Designing a minibinder for Thioredoxin C-1

The target is Thioredoxin C-1 from an unclassified Caudoviricetes virus, and the binder is a 92-residue minibinder.

Target sequence: MKILKFYADWCGPCKALSNALAGIEGDLAERNVKLENINADDKDELAADFGVRGLPTTLIIAEDGETVLFRKPGMYSKEDLLAIIDELQKPK

Starting binder: NPIFEKVVKEILEDFVEDNKRDIRKLFKENKKASKEEVERVRKRMYRKAEYRFFTFFGEGIAEEYVEKFEKKLKKMDKYADKEVKKIVKKYQ

Predicted complex (target, then binder):
């Protein structure tokens, strides 16, 4: 699974979210999850393809690169994101 | 709704000014900027206005407000197009 975090340089809440997620890389690596930061101004077709309308928006994408497992517009905590990942990775 | 009208007015006014500012910047940096480069800037400003709207009101805002906003944005885009064309003529 892969995380796509959509942002824009003019987006204040996007910067706040990045700060809230500081240091998450180790936690994600432990879970074999990659996070990709997507500038929505540069990748407008990708943002549109995933139905991203507001910023920030965070998606968790399945191994197929297309299926959206989880969608979170707006702010959240590092702990909330990790809990969602752990839930999605449960075998059953 | 006075909050809706105020926020939308601000977004649309900024949209026009953003178009003019960024098109002038485009030609300042590349006096031979192509029609495609102009359209790319205009598309980005349109999406920025949409992102600001949904970031402020949330993606769950009632569809009637989305329709009102989109209608106003389309009208303002026609105005912005005319203003941008005046700017482009100055560099040709």
């Amino acid at each position: 699974m892969k995380i796509l975090k959509f942002y824009a340089d003019w987006c204040g809440p996007c910067k706040a979210l990045s700060n809230a997620l500081a240091g998450i890389e180790g936690d994600l690596a432990e879970r074999n999850v990659k996070l990709e930061n997507i500038n929505a101004d540069d990748k407008d077709e990708l943002a549109a393809d995933f139905g991203v309308r507001g910023l920030p928006t965070t998606l968790i994408i399945a191994e197929d690169g297309e299926t959206v497992l989880f969608r979170k517009p707006g702010m959240y905590s590092k702990e909330d994101l990790l809990a969602i990942i752990d839930e999605l990775q449960k075998p059953k | 709704n006075p909050i809706f009208e105020k926020v939308v007015k601000e977004i649309l006014e900024d949209f026009v000014e953003d178009n003019k500012r960024d098109i002038r910047k485009l030609f300042k940096e590349n006096k031979k900027a192509s029609k495609e480069e102009v359209e790319r800037v205009r598309k980005r400003m349109y999406r920025k206005a949409e992102y600001r709207f949904f970031t402020f009101f949330g993606e769950g805002i009632a569809e009637e407000y989305v329709e009102k906003f989109e209608k106003k944005l389309k009208k303002m885009d026609k105005y912005a197009d005319k203003e941008v064309k005046k700017i482009v003529k100055k560099y040709q």

The site on the target includes the aromatic Trp10, an acidic patch formed by Asp41, Asp44 and Glu45, and a loop running from Arg53 to Leu55. The binder faces it with its second helix and the loop that follows.

All structures and effects on binding described here come from computer prediction, not from laboratory measurement. Each candidate is made from, and compared with, the incumbent, the best design so far.

With glutamate in place of Arg47 and tyrosine in place of Phe54, does the binder become less sticky toward the target?

Prediction: Yes, less sticky. In the incumbent, Arg47 rests against target Asp44 and Phe54 against target Arg53, but the candidate has no reliable bound structure. A negative charge beside the acidic patch may be repelled, although neither mutation is tested alone.

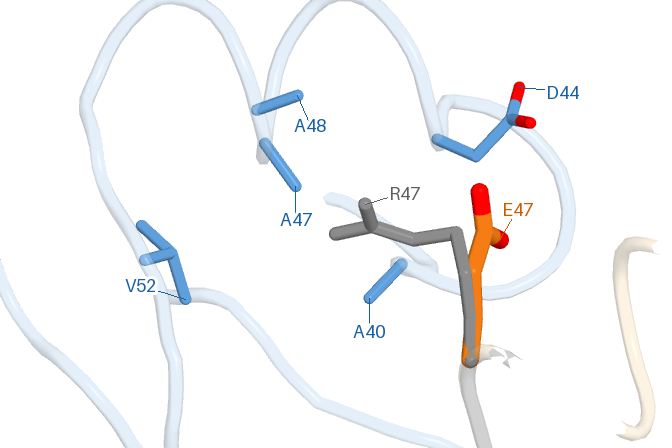
Glutamate (orange) in place of binder Arg47 (gray), laid onto the incumbent's pose, with target residues including Asp44, Ala47 and Ala48 in blue. In every panel, a dashed line is a polar contact in that particular model; some don't hold up in repeat predictions, and the text doesn't count them.

Would glutamine in place of Arg44 and leucine in place of Glu59 make the binder better?

Prediction: Probably not; it looks worse. Binder Arg44 touches target Asp41, while binder Glu59 forms a salt bridge with target Arg71 and hydrogen bonds to the target backbone at Arg53 and Gly54. Leucine's side chain can make neither kind of bond, a possible cause, though the candidate's placement is uncertain.

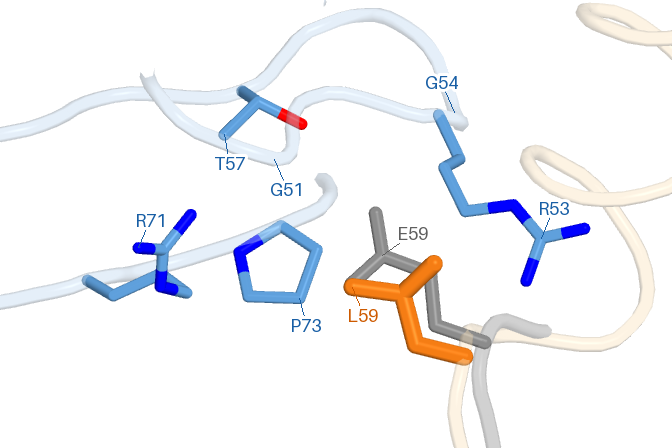
Leucine in place of binder Glu59, near target Arg53, Gly54 and Arg71.

Is binding lost with proline in place of Glu59 and valine in place of Ile61?

Prediction: Yes, binding declines. No dependable pose emerges. Binder Ile61 has no consistent contact with the target, so suspicion falls on the proline, which removes a charge and constrains the binder's loop.

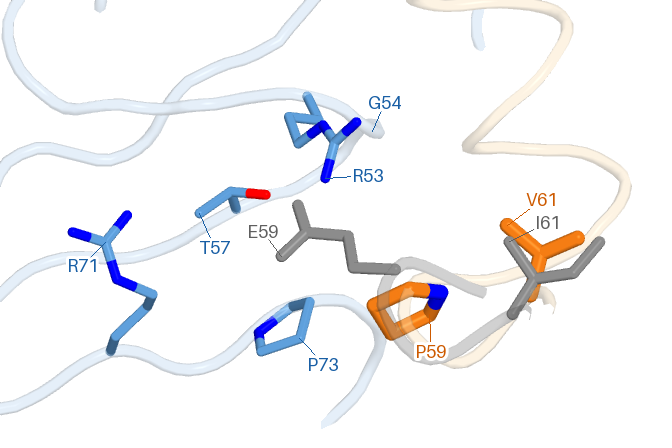
Proline in place of binder Glu59 and valine in place of Ile61, with target Arg53, Gly54 and Arg71.

What's the likely effect of glutamine in place of Glu59?

Prediction: Likely a loss in binding. The candidate cannot be placed with confidence. Glutamine has about the same size as glutamate and still makes hydrogen bonds, so this single mutation suggests that the negative charge matters beside the target's arginines.

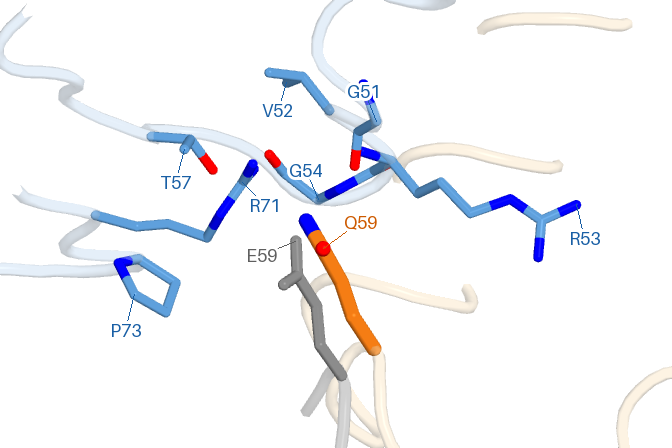
Glutamine in place of binder Glu59, near target Arg53, Gly54 and Arg71.

With phenylalanine in place of Tyr51, does the binder become less sticky?

Prediction: No, it becomes stickier. The ring still meets target Trp10, Ala40 and Arg53, and trades target Leu55 for Ala47. Binder Arg44, Lys48 and Thr55 gain contacts with target Asp44, Asp41 and Trp10 respectively, while binder Glu59 loses its hydrogen bond to the backbone of target Arg53. Shedding a hydroxyl with no partner on the target may let the helix settle better. This candidate becomes the incumbent.

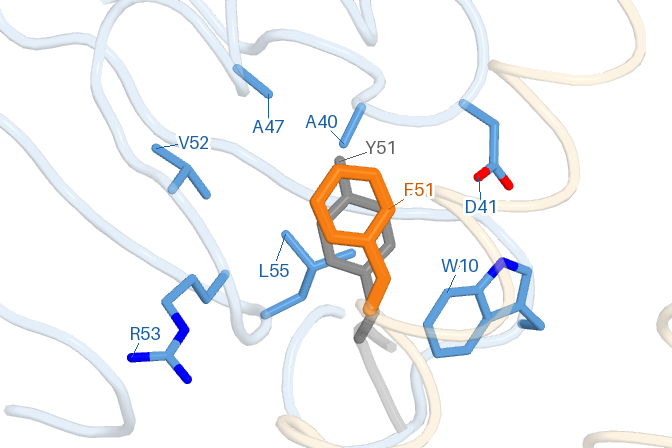
Phenylalanine in place of binder Tyr51, among target Trp10, Ala40, Ala47 and Arg53.

Would histidine in place of Arg44 and leucine in place of Phe54 improve the binder?

Prediction: Probably not; it looks much worse. The incumbent's Arg44 lies against target Asp44 and its Phe54 against target Arg53, whereas the candidate finds no convincing fit. A flat ring may suit that arginine better than a branched chain, but either mutation could be responsible.

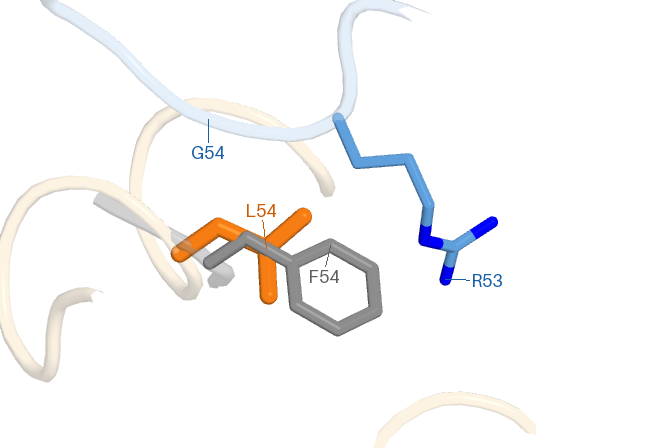
Leucine in place of binder Phe54, beside target Arg53 and Gly54.

Is binding lost with lysine in place of Arg52 and tyrosine in place of Phe54?

Prediction: No, there is a large gain. Like their predecessors, binder Lys52 touches target Trp10 and binder Tyr54 touches target Arg53. Binder Glu59 gains a salt bridge with that arginine, which may help, but the contacts do not reveal which mutation is responsible. Both are carried forward in the new incumbent.

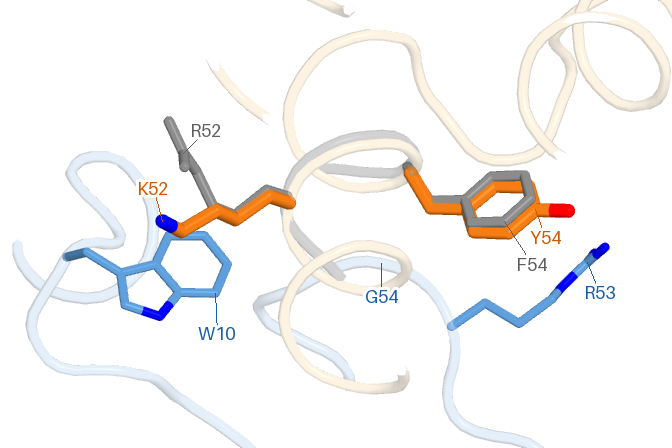
Lysine in place of binder Arg52 and tyrosine in place of Phe54, with target Trp10, Arg53 and Gly54.

What's the likely effect of phenylalanine in place of Arg47 and leucine in place of Lys48?

Prediction: Likely a large loss in binding. Binder Arg47 lies along target Asp44, Glu45 and Ala48, forming a salt bridge with the aspartate, and binder Lys48 meets target Asp41. The candidate's pose is unresolved, but two oily side chains are plausibly a poor match for this acidic patch.

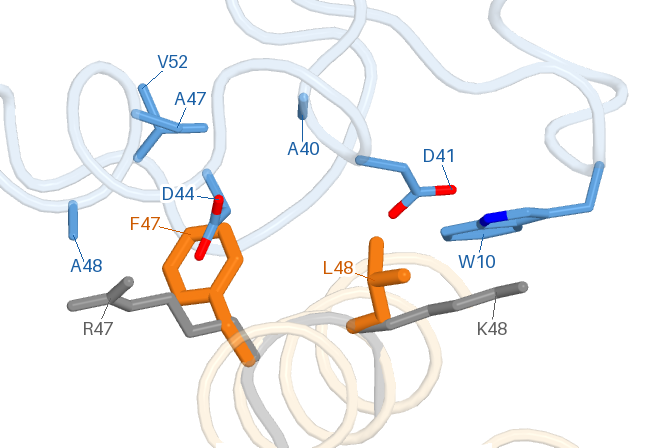
Phenylalanine in place of binder Arg47 and leucine in place of Lys48, laid onto the incumbent's pose near target Trp10, Asp41 and Asp44.

With asparagine in place of Arg47 and tryptophan in place of Glu50, does the binder become less sticky?

Prediction: Yes, much less sticky. No trustworthy complex emerges. Short, neutral asparagine cannot keep the salt bridge to target Asp44. Binder Glu50 only grazes target Arg53, though a bulky tryptophan there may carry its own cost.

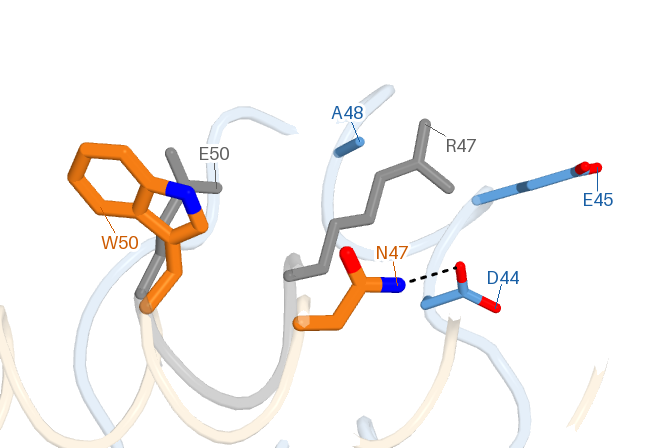
Asparagine in place of binder Arg47 and tryptophan in place of Glu50, with target Asp44, Glu45 and Ala48.

Would tyrosine in place of Arg44 and leucine in place of Glu59 make the binder better?

Prediction: Probably not; it looks far worse. Binder Glu59 now nestles against target Arg53, Gly54 and Pro73, with a salt bridge to the first and a hydrogen bond to the backbone of the second. Losing these bonds probably hurts, and tyrosine may fit poorly where binder Arg44 meets target Asp44. The new contacts are too uncertain to read.

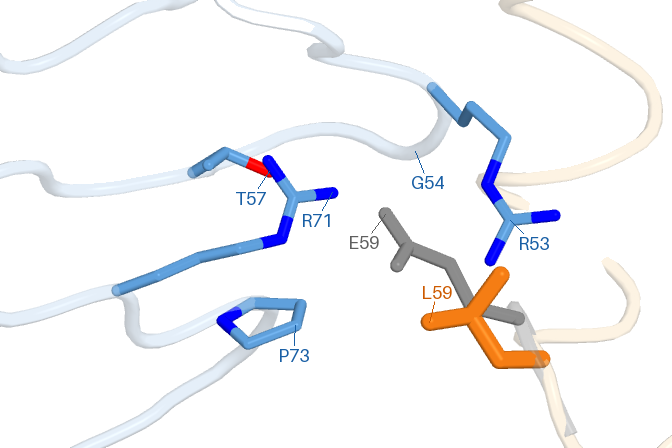
Leucine in place of binder Glu59, laid onto the incumbent's pose near target Arg53, Gly54 and Pro73.

Is binding lost with leucine in place of Thr55 and tyrosine in place of Glu59?

Prediction: Yes, binding declines sharply. Binder Thr55 touches target Trp10 and hydrogen bonds to the backbone of target Leu55, next to where binder Glu59 attaches. Two larger side chains may undo both holds on this target loop, and the candidate has no settled pose.

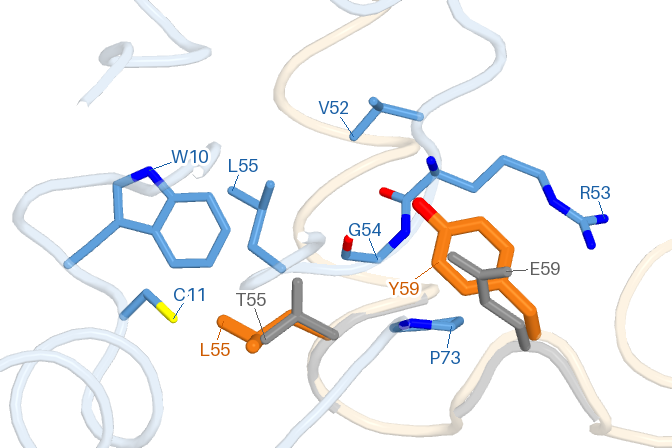
Leucine in place of binder Thr55 and tyrosine in place of Glu59, laid onto the incumbent's pose near target Trp10, Arg53, Gly54 and Leu55.

What's the likely effect of valine in place of Tyr54 and serine in place of Thr55?

Prediction: Likely a steep loss in binding. The candidate cannot be reliably positioned. Valine offers target Arg53 no ring, and serine keeps a hydroxyl but has less surface for target Trp10, so reduced packing is a reasonable guess.

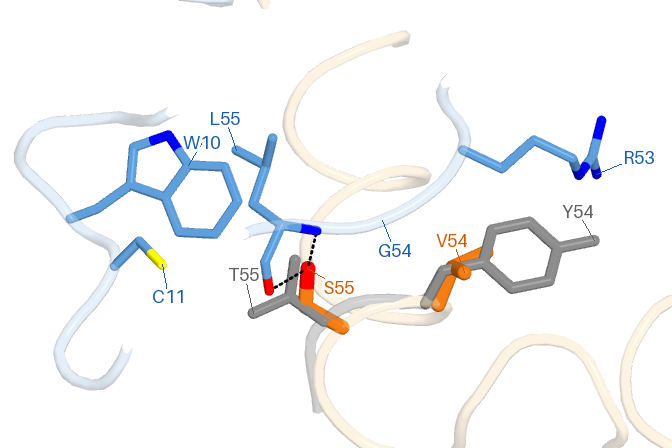
Valine in place of binder Tyr54 and serine in place of Thr55, with target Trp10, Arg53 and Leu55.

With alanine in place of Arg44 and arginine in place of Phe51, does the binder become less sticky?

Prediction: No, it becomes stickier. Binder Arg51 keeps the ring's contacts with target Trp10, Ala40 and Leu55, giving up target Ala47 and Arg53. It adds salt bridges to target Asp41 and Asp44 and a hydrogen bond to the backbone of target Ala40. Binder Ala44 still touches target Asp44, while binder Arg47 leaves target Glu45. Arginine's long stem and charged tip seem to suit this partly oily, partly acidic spot, though the alanine may contribute too. Both mutations pass into the new incumbent.

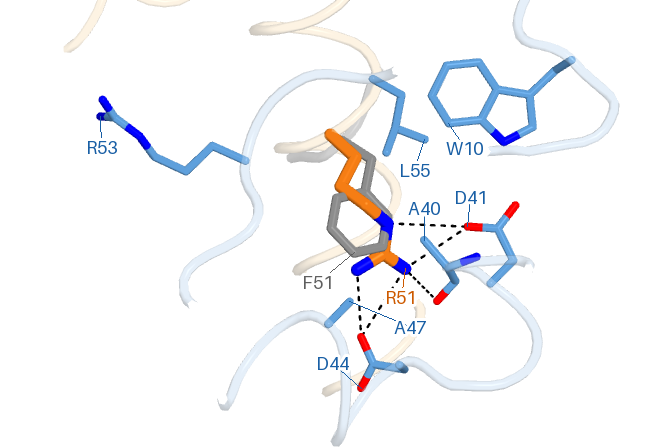
Arginine in place of binder Phe51, among target Trp10, Ala40, Asp41 and Asp44.

Would asparagine in place of Ala44 and valine in place of Thr55 improve the binder?

Prediction: Probably not; it looks much worse. Valine touches target Trp10, Cys11, Pro13 and Leu55, but lacks threonine's hydroxyl and loses the hydrogen bond to the target backbone. Binder Asn44 bonds to the backbone of target Asp41, and binder Tyr54 to target Arg53. However, binder Arg51 loses its salt bridge with target Asp44, and binder Glu59 its packing against target Arg53 and Pro73. The losses apparently outweigh the gains.

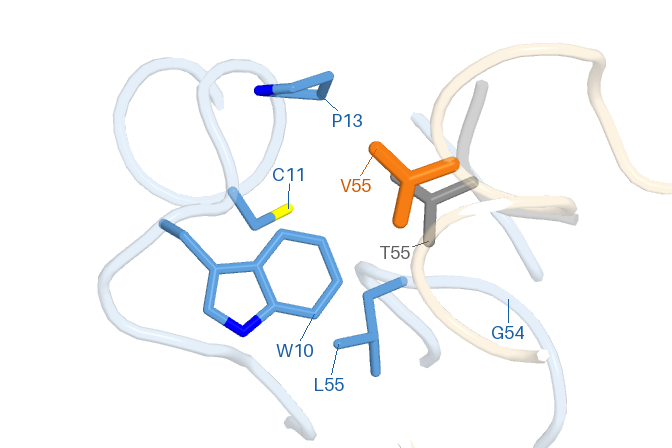
Valine in place of binder Thr55, near target Trp10, Cys11, Pro13 and Leu55.

Is binding lost with glutamine in place of Arg51 and aspartate in place of Glu59?

Prediction: Yes, binding declines greatly. Glutamine retains only the contact with target Trp10. Aspartate makes backbone hydrogen bonds with target Arg53 and Gly54 but loses glutamate's salt bridge and packing, perhaps for lack of reach. New contacts from binder Lys48 to target Trp10 and binder Tyr54 to target Arg53 do not seem to compensate.

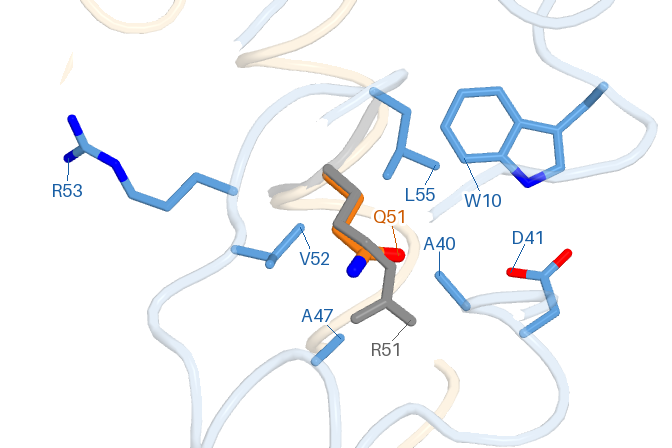
Glutamine in place of binder Arg51, near target Trp10, Ala40, Asp41 and Leu55.

What's the likely effect of lysine in place of Arg40 and glutamine in place of Tyr54?

Prediction: Likely a loss in binding. Binder Arg40 forms a salt bridge with target Glu45, which lysine hardly reaches. Glutamine still meets target Arg53, but binder Glu59 loses its packing and salt bridge there, along with its hydrogen bond to target Gly54. The ring may therefore help to organize its neighbours.

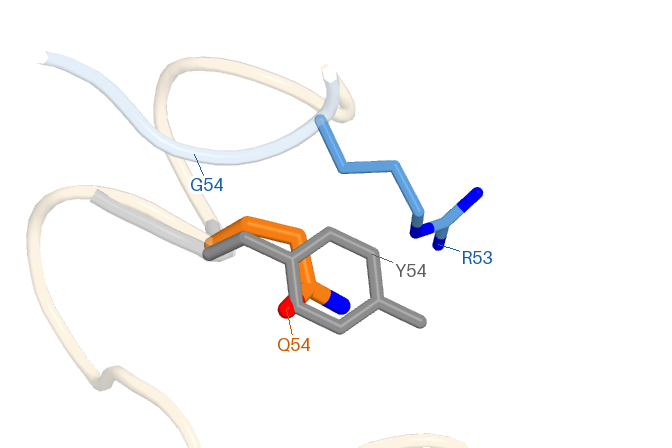
Glutamine in place of binder Tyr54, beside target Arg53 and Gly54.

The best design overall has alanine in place of Arg44, arginine in place of Tyr51, lysine in place of Arg52 and tyrosine in place of Phe54. It is predicted to bind far better than the starting binder, with a confidently modelled interface.

Final binder: NPIFEKVVKEILEDFVEDNKRDIRKLFKENKKASKEEVERVRKAMYRKAERKFYTFFGEGIAEEYVEKFEKKLKKMDKYADKEVKKIVKKYQ

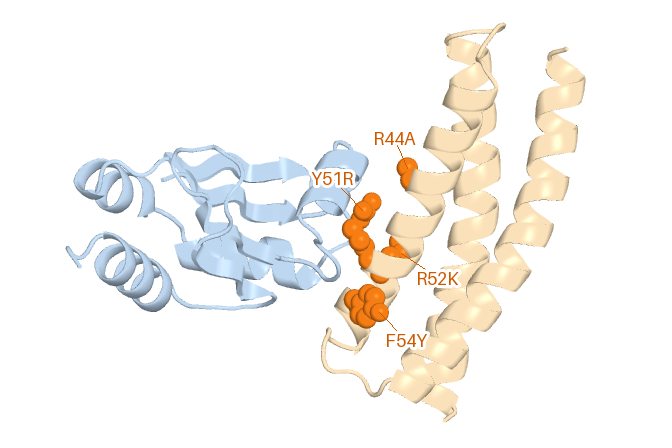
The final complex, with the target pale blue, the binder pale orange and the side chains that differ from the start as orange spheres.

Against the target's acidic patch, the predictions favor long, positive binder side chains: Arg40 for target Glu45, Arg47 for target Asp44, Lys48 beside target Asp41, and Arg51 bridging both aspartates while leaning on target Trp10. Alanine suffices at binder position 44, and lysine at binder position 52 lies against the same tryptophan.

Along the target's loop, they favor an aromatic ring at binder position 54 against target Arg53, threonine at 55 to bond to the backbone of target Leu55, and glutamate at 59 to reach target Arg53 and Gly54. They disfavor neutral or acidic residues at binder position 47, glutamine at 51, losing the ring at 54, and every tested replacement of Thr55 or Glu59. Most of these preferences rest on paired mutations, and among the losses only glutamine in place of Glu59 is tested alone.